A solvent-facing tryptophan on a helix is the most distinctive residue of this site, a broad aromatic surface with arginines close by in the chain. The target is a DUF4157 domain-containing protein from Actinomycetota, and the sequence may be one domain of it.

Target: MGVERRGDHWVWVGGPVAPGAAATTLGPLILVRRGSAQDRLLMRHEDEHVRQWRMLGVLGFLYRYLGAYVAWRLRRYPHWAAYRRIPLEIQAEWAARRGL

The tryptophan is the target's Trp80. Around it lie a greasy helical patch (Phe61, Leu62, Tyr65, Leu66, Tyr69), a charged helix (Glu89, Glu93, Arg97), the acidic loop residue Asp39, and a strand running from Ala22 to Thr25.

The binder is a nanobody, numbered sequentially along the chain shown.

Starting binder: QVQLVESGGGLVQAGGTLKLSCAASGSISSLQLMAWYRQAPGKQRELVASINGGGSAVYADSVKGRFTISKDNAENTLYLRMNSLKPEDTAVYYCKAYLTGFFNLFSYWGQGTQVTVSS

Structure prediction before any mutation:
């Protein structure tokens, strides 16, 4: 319980996640529901977002994340389809599954 | 909210084949990754296979070459074809779906379907 350092970032098992969410990542901090902390796919996905944030910085991450989302929405993709096509999310999914 | 319902489990002799289905409903338009897990009696739930929206599949070593994960995007249904079943594959099989939002990850479990492989 409580916030723990894990390598180059922090994890708060049992921390306040967004309503309905299994995990919420805020920069170098991962908030995860207790029942989800053992889910390797989930945790590796969030770890990649931390890495992306560190490499790009707050503004760089947000620009690439939201820029991609907006670009897809301007191509008339619905909300969820735009979300799935964000390169940073695609990279996080791939990172989560690599080496399983 | 996403609801997942598994079906297709049952009793089968070793060496046999089963095909599991997982029907997804609710707010399913943004599911990014779906997976099959299994839990044998007295053991922790383990990942069996996962498939992304583009059809890229990844398998646990214990099932590679025997199990095939697939999905039908038109029907929003996830499948697991299990060939060459062994008694060690006996477990409750669960479907899990993952959805990402801004800064958040959501996950949803199905109720599970029993697979029993007799020797």
């Amino acid at each position: 319980m409580g916030v723990e350092r894990r390598g180059d970032h922090w994890v708060w098992v049992g921390g306040p996640v967004a309503p309905g969410a299994a995990a919420t990542t805020l920069g170098p901090l991962i908030l995860v529901r207790r029942g989800s902390a053992q889910d390797r796919l989930l945790m590796r996905h969030e770890d990649e977002h931390v890495r992306q944030w560190r490499m790009l910085g707050v503004l760089g991450f947000l620009y690439r994340y939201l820029g991609a989302y907006v670009a897809w929405r301007l191509r008339r993709y619905p909300h969820w389809a735009a979300y799935r096509r964000i390169p940073l999310e695609i990279q996080a999914e791939w990172a989560a599954r690599r080496g399983l | 909210q996403v609801q997942l319902v598994e079906s297709g489990g049952g009793l089968v002799q070793a060496g046999g084949t089963l095909k599991l289905s997982c029907a997804a409903s609710g707010s399913i338009s943004s599911l990014q990754l779906m997976a099959w897990y299994r839990q044998a009696p007295g053991k922790q739930r383990e990942l069996v296979a996962s498939i992304n929206g583009g059809g890229s599949a990844v398998y646990a070593d214990s099932v590679k070459g025997r199990f095939t994960i697939s999905k039908d995007n038109a029907e929003n249904t996830l499948y697991l074809r299990m060939n060459s079943l062994k008694p060690e594959d006996t477990a409750v099989y669960y479907c899990k779906a993952y959805l990402t939002g801004f800064f958040n990850l959501f996950s949803y479990w199905g109720q599970g379907t029993q697979v029993t492989v007799s020797s």

In the starting model, the binder's CDR1 residues Ser29 and Ser30 touch Trp80, and Leu33 reaches Glu93 and Arg97. In CDR3, Lys96 pairs with Asp39, Phe102 and Phe103 cover the greasy patch, and Leu105 runs along the strand. All structures here are modelled, and each effect reported rests on how a structure prediction model scores the interface. Whether any of these designs really binds is unknown.

The first variant puts alanine in place of the binder's Ser30 and threonine in place of Leu33, both in CDR1. Predicted affinity decreases sharply, and the start remains the current lead. Ser30 rests on Trp80 and Leu33 on Glu93 and Arg97, but the model finds no reliable placement for the altered binder. Threonine's smaller, more polar side chain may cover the helix less well, though the two substitutions cannot be separated.

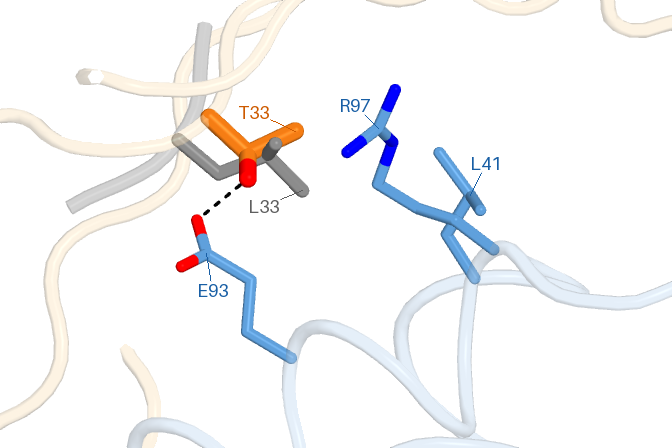
Threonine in place of Leu33, near the target's Leu41, Glu93 and Arg97, with the old side chain gray, the new one orange and the target's residues blue. These views use one predicted model apiece and draw its polar contacts as dashes; only those that persist from model to model count as bonds in the text.

The next variant has tyrosine in place of Ser30. It outperforms the start in silico and becomes the current lead. Both side chains lie against Trp80, but tyrosine brings a larger, aromatic surface, which probably suits the target's tryptophan better. Elsewhere, Ser56 gains a hydrogen bond to Arg97 and Leu105 reaches Glu46.

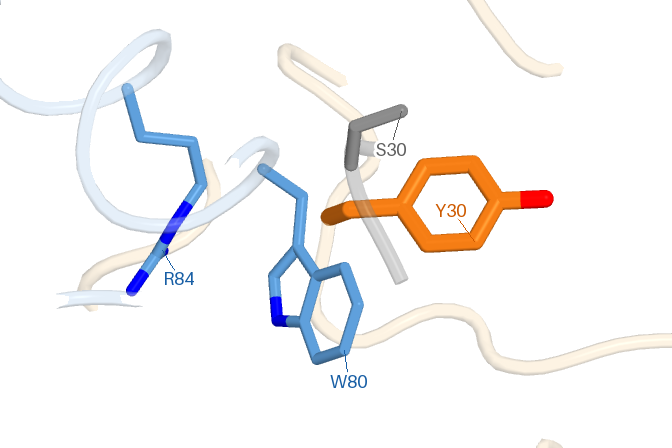
Tyrosine in place of Ser30, beside the target's Trp80 and Arg84.

Glutamine in place of Lys96, in CDR3, comes next. Computed binding goes down by a large margin, so Lys96 stays. The lysine forms a salt bridge with the target's Asp39; glutamine keeps only a hydrogen bond there. The likely reason is the missing positive charge opposite an acid. The bond from Ser56 to Arg97 also disappears.

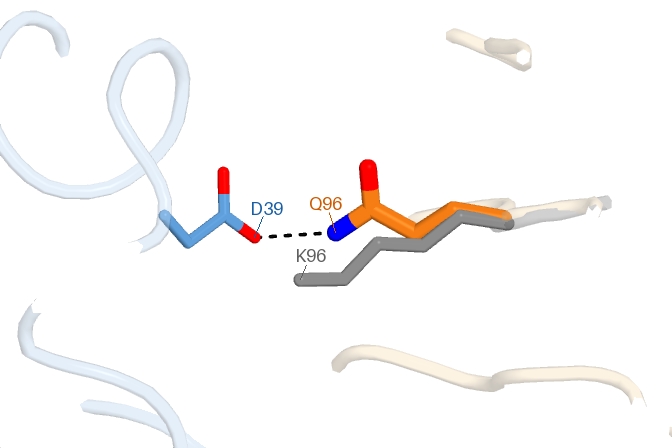
Glutamine in place of Lys96, facing the target's Asp39.

Now isoleucine stands in place of Tyr30 and aspartate in place of Phe106. The pair is expected to reduce affinity greatly, and neither is kept. In the current lead, Tyr30 covers Trp80 and Phe106 lies on Gly20 and Ala21; the variant has no dependable pose. Isoleucine is not aromatic and aspartate is charged where phenylalanine was greasy, so either could plausibly hurt, and the result does not say which does.

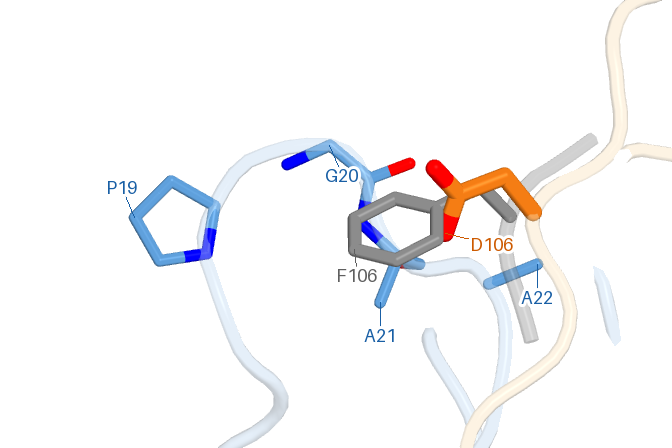
Aspartate in place of Phe106, near the target's Pro19, Gly20, Ala21 and Ala22.

A single CDR2 substitution follows: glutamate in place of Asn52. It underperforms the current lead in silico, and badly, so Asn52 remains. The asparagine sits against Glu93 and Arg97, whereas the glutamate version is not placed with confidence. Repulsion between the new negative charge and the target's Glu93 is a reasonable inference, even with Arg97 nearby.

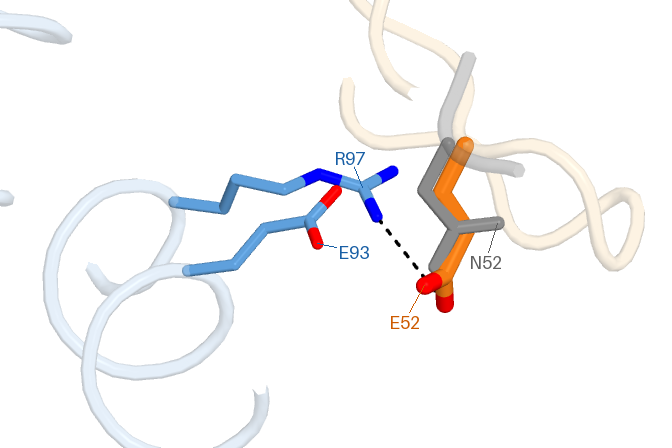
Glutamate in place of Asn52, near the target's Glu93 and Arg97.

The next variant carries glutamate in place of Ser56 and serine in place of Phe103. Predicted affinity decreases, a plain loss but not a collapse, and the current lead is unchanged. Position 56 keeps its backbone hydrogen bond to Arg97 but loses the one from its side chain. Position 103 keeps its backbone pairing with Thr25, and serine adds a side-chain bond to that residue's backbone, while phenylalanine's packing on Trp53 is gone. Losing that large aromatic surface may matter, but the two effects are entangled.

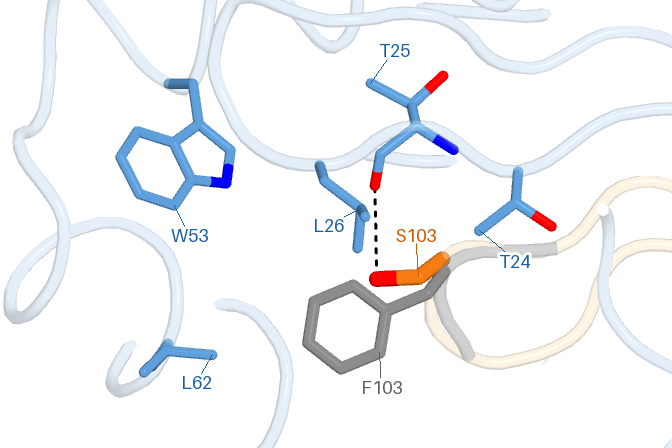
Serine in place of Phe103, near the target's Thr24, Thr25, Leu26, Trp53 and Leu62.

Glutamate in place of Asn104 is then paired with threonine in place of Ser107. Computed binding goes down, again plainly, and both are dropped. Asn104 hydrogen-bonds to Thr24 and touches Ala21; glutamate spreads over Ala18, Ala21 and Thr24 without that bond. Thr107 gains contact with Ala22. A charged side chain against small, mostly nonpolar residues may be costly, although the pairing leaves the cause open.

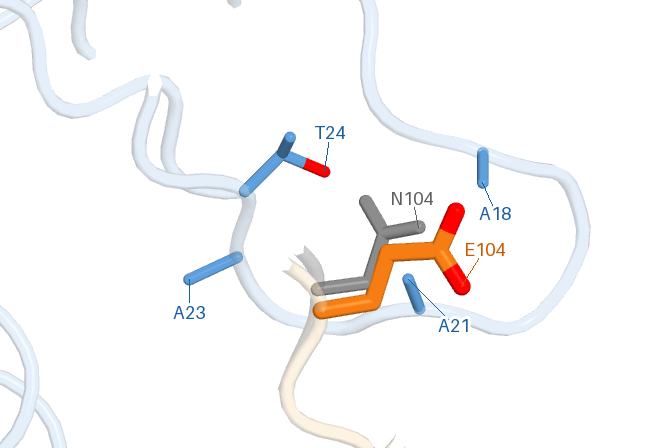
Glutamate in place of Asn104, near the target's Ala18, Ala21, Ala23 and Thr24.

Aspartate in place of Ser29 and tyrosine in place of Phe106 are tried together on the current lead. The combination is expected to enhance affinity, and both join Tyr30 in the new current lead. Position 29 keeps its backbone hydrogen bond to Arg84, and aspartate adds salt bridges with Arg84 and Arg85. Tyr106 rests on Gly20 and Ala21 just as Phe106 did. Opposite charges offer a likely reason for the gain, but nothing isolates either substitution.

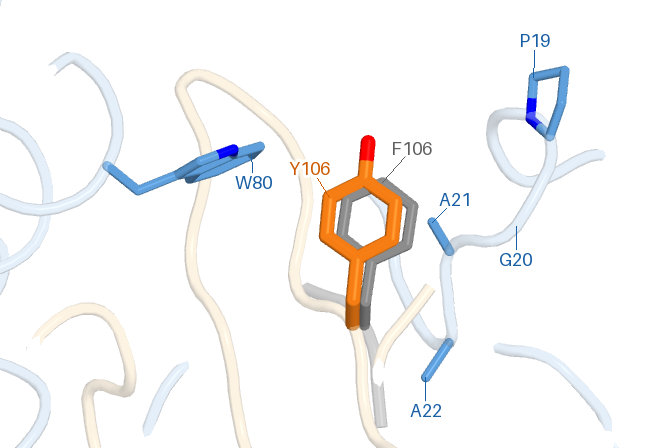
Tyrosine in place of Phe106, near the target's Pro19, Gly20, Ala21, Ala22 and Trp80.

Next comes arginine in place of Leu99, in CDR3. Predicted affinity decreases steeply, and Leu99 is retained. The leucine lies on Trp80, while the arginine finds no lasting partner on the target. The loss of that greasy contact probably contributes. Asp29 shifts onto Trp80 and gives up its salt bridge with Arg84.

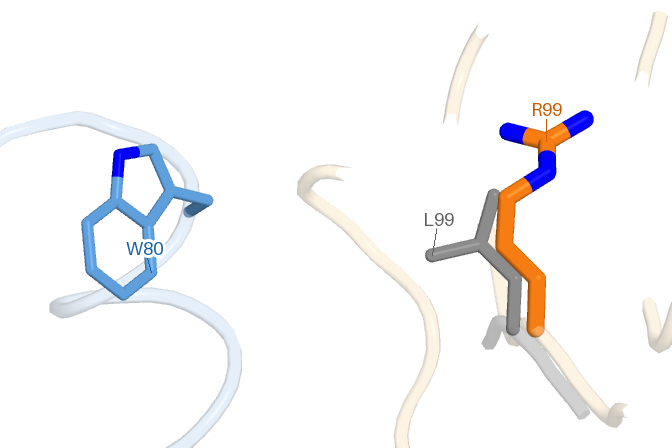
Arginine in place of Leu99, near the target's Trp80.

The same arginine in place of Leu99 is now joined by serine in place of Gln32. This variant also falls far below the current lead in silico, which stands. Gln32 touches Arg84 and Glu93, and its side chain bonds to the backbone of Glu89; the shorter serine only grazes Glu93. Arg99 again lacks a stable contact. Serine's smaller size plausibly explains the lost reach, but not how much of the drop it causes.

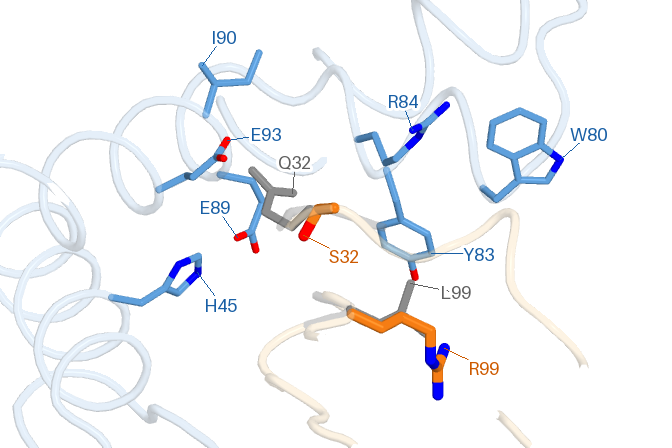
Serine in place of Gln32 and arginine in place of Leu99, near the target's Trp80, Arg84, Glu89 and Glu93.

Two prolines follow, one in place of Gly53 in CDR2 and one in place of Thr100 in CDR3. Computed binding goes down heavily, and neither is carried forward. Pro53 gains contact with Arg84. Pro100 leaves Glu89 for Trp80 and Tyr83, with a backbone hydrogen bond to His79. Asp29 loses its salt bridge with Arg84. New contacts evidently do not make up for what is lost, and this pair cannot apportion the blame.

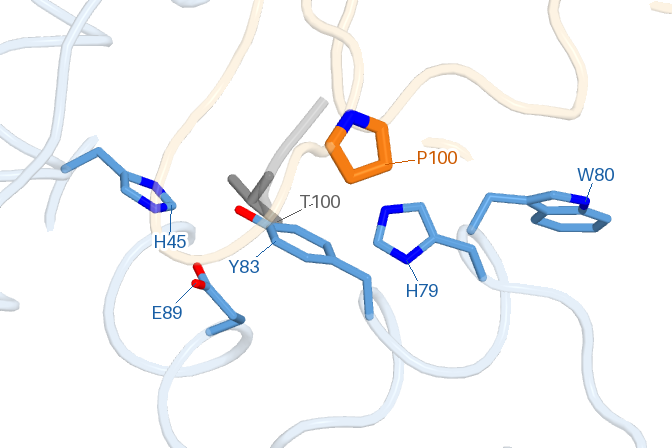
Proline in place of Thr100, near the target's His45, His79, Trp80, Tyr83 and Glu89.

Proline in place of Gly53 is next tested alone. Predicted affinity decreases greatly, and Gly53 stays. The ring again rests on Arg84, where glycine hardly makes contact. Meanwhile Asp29 loses its salt bridge with Arg84, and Gln32 its bond to the backbone of Glu89. These lost polar contacts may outweigh the added packing.

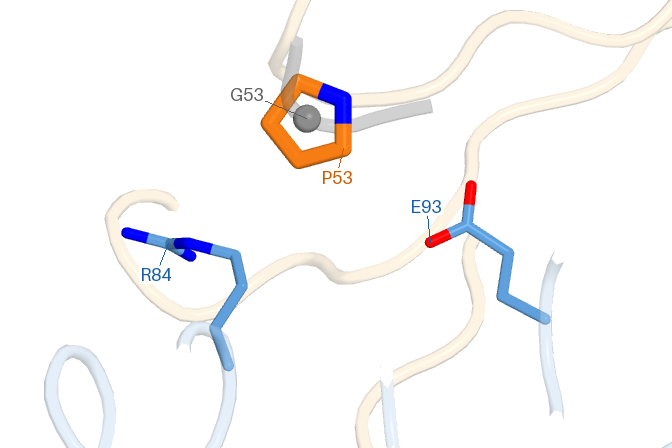
Proline in place of Gly53, near the target's Arg84 and Glu93.

Another CDR2 pair has proline in place of Ser50 and phenylalanine in place of Gly54. It is expected to reduce affinity by a wide margin, so both are set aside. Ser50 bonds to Arg97 through backbone and side chain; Pro50 touches Leu41 and Leu100 instead. Phe54 covers Ile90 and Trp94. Exchanging polar contacts with a charged arginine for greasy ones may be a poor trade, though the shares are unresolved.

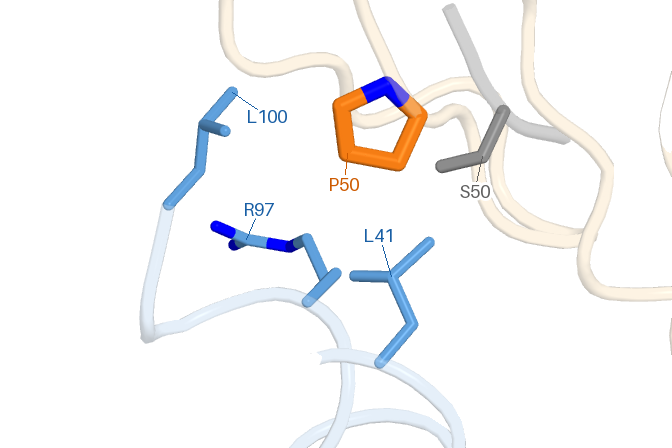
Proline in place of Ser50, near the target's Leu41, Arg97 and Leu100.

Serine in place of Gln32 returns, now beside proline in place of Thr100. The variant underperforms the current lead by a large amount in silico and changes nothing in it. Gln32 bridges Arg84, Glu89 and Glu93, while Thr100 lies on Glu89; after the substitutions, no placement is trustworthy. Both replacements remove polar reach towards the charged helix, a possible shared cause.

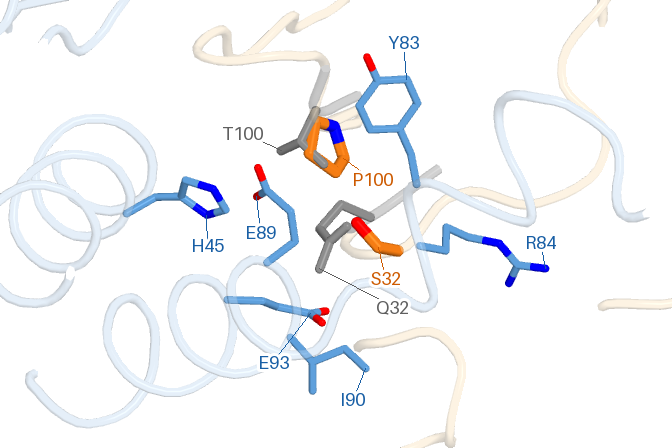
Serine in place of Gln32 and proline in place of Thr100, near the target's Tyr83, Arg84, Glu89 and Glu93.

Then glutamine stands in place of Leu33 and phenylalanine in place of Leu105. Computed binding goes down severely, and both leucines remain. Leu33 covers Glu93 and Arg97; Leu105 pairs through its backbone with Ala22 and Ala23 and touches Leu42, His45 and Glu46. The variant yields no firm pose. Phenylalanine may be too large for its spot and glutamine too polar for its own, but neither idea is isolated.

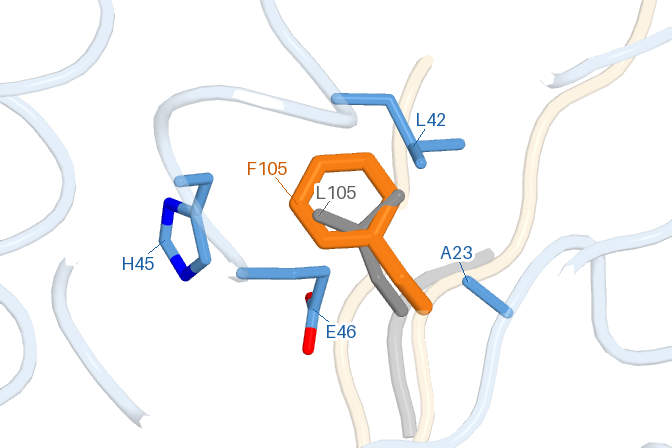
Phenylalanine in place of Leu105, near the target's Ala23, Leu42, His45 and Glu46.

Proline in place of Thr100 now appears by itself. Predicted affinity decreases markedly, and threonine is kept. Proline contacts Trp80 and Tyr83 but no longer Glu89, and Asp29 again loses its salt bridge with Arg84. Threonine's polar side chain probably suits the neighbourhood of an acid better. Extra bonds from position 31 to Arg84 and Gln32 to Glu93 do not rescue the variant.

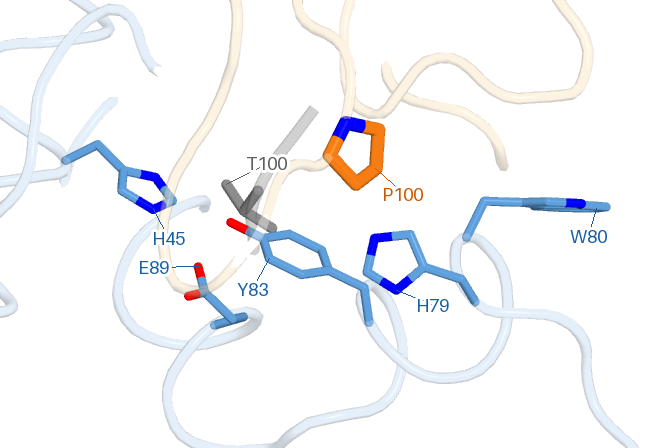
Proline alone in place of Thr100, near the target's Trp80, Tyr83 and Glu89.

Phenylalanine in place of Leu31 and leucine in place of Phe102 are introduced together. The variant outperforms the current lead in silico and replaces it, retaining Asp29, Tyr30 and Tyr106. Position 31 only brushes Arg84 before and after. Leu102 still covers Tyr65, Leu66 and Tyr83, exchanging Leu62 for Tyr69. Phe103 moves its backbone bond from Thr25 to Tyr65 and packs there too. Leucine's smaller greasy side chain may fit this patch well, but the gain belongs to the pair.

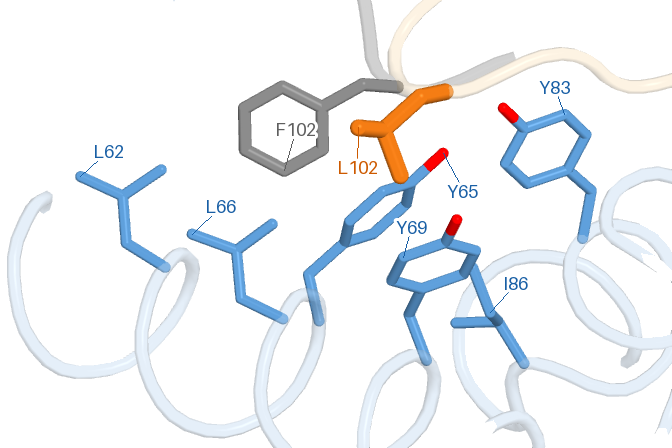
Leucine in place of Phe102, near the target's Leu62, Tyr65, Leu66, Tyr69, Tyr83 and Ile86.

On this new background, proline in place of Gly53 meets arginine in place of Leu99. Computed binding stays about level, so the current lead holds. Pro53 touches Arg84, and this time Arg99 does settle on Trp80. Thr100 gains a hydrogen bond to Glu89, while Leu102 loses Tyr69 and Tyr83. Gains and losses may offset each other; the contacts do not fully explain why substitutions so costly earlier are tolerated here.

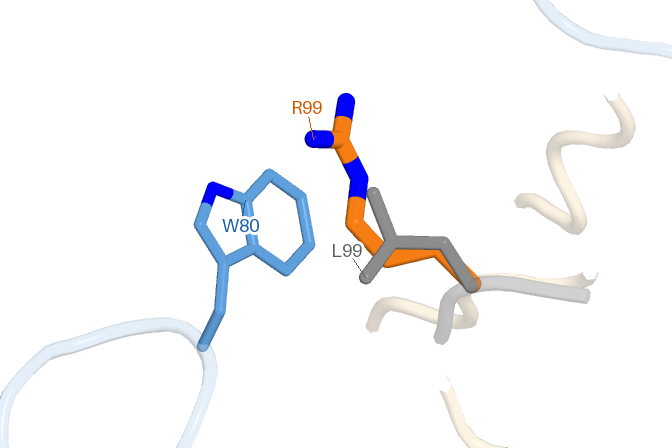
Arginine in place of Leu99, near the target's Trp80.

The remaining variant has asparagine in place of Leu105. It is expected to reduce affinity, a plain drop, and leucine stays. Asparagine keeps the backbone pairing with Ala22 and Ala23 and the contacts with Leu42 and His45, and even adds hydrogen bonds to His45 and Glu46. The contact list alone would not foretell a loss; a polar side chain beside Leu42 may cost more than those bonds return.

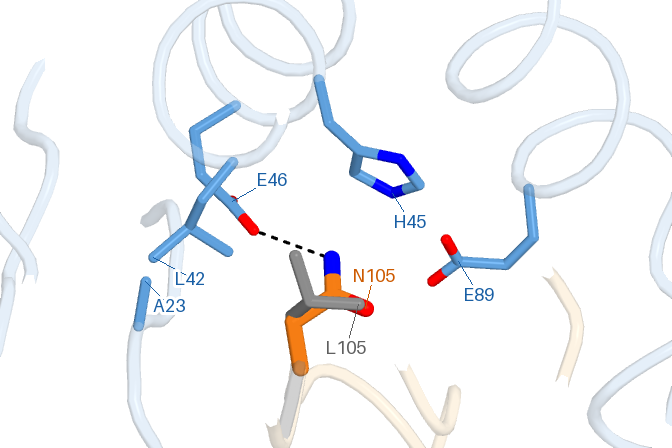
Asparagine in place of Leu105, near the target's Ala23, Leu42, His45, Glu46 and Glu89.

The overall best is therefore the lead carrying Asp29, Tyr30, Phe31, Leu102 and Tyr106, with a predicted affinity far above that of the start.

Final binder: QVQLVESGGGLVQAGGTLKLSCAASGSIDYFQLMAWYRQAPGKQRELVASINGGGSAVYADSVKGRFTISKDNAENTLYLRMNSLKPEDTAVYYCKAYLTGLFNLYSYWGQGTQVTVSS

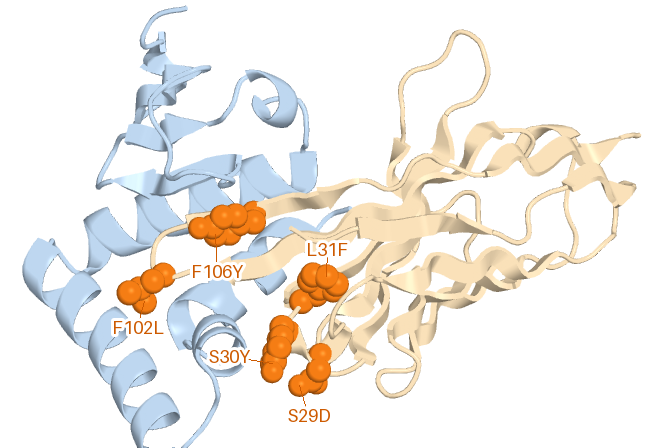
The whole modelled complex, target pale blue and binder pale orange, with the side chains that differ from the start as orange spheres.

The predictions favor a binder that meets each part of this target in kind. Trp80 wants broad contact: tyrosine at position 30 helps on its own, and Leu99 is the safer neighbour, since arginine there is tolerated only alongside Pro53 in the later background. Asp39 wants the positive charge of Lys96. Near Arg84, aspartate at 29 is favored only as part of a pair, and the final model shows its backbone bond but not the salt bridge.

Along the charged helix, the predictions favor neutral Asn52 over glutamate, and Thr100 over proline. Leu33, Gln32 and Ser50 look worth keeping, though their replacements were never isolated. The greasy patch around Tyr65 and Leu66 accepts leucine at 102 and phenylalanine at 103; serine at 103 fared worse, but in company. By the strand, leucine at 105 beats asparagine, Asn104 keeps a bond to Thr24, and an aromatic residue at 106 appears suitable. Best avoided are an added acid near Glu93, the loss of charge opposite Asp39, and the assumption that more contacts mean stronger predicted binding.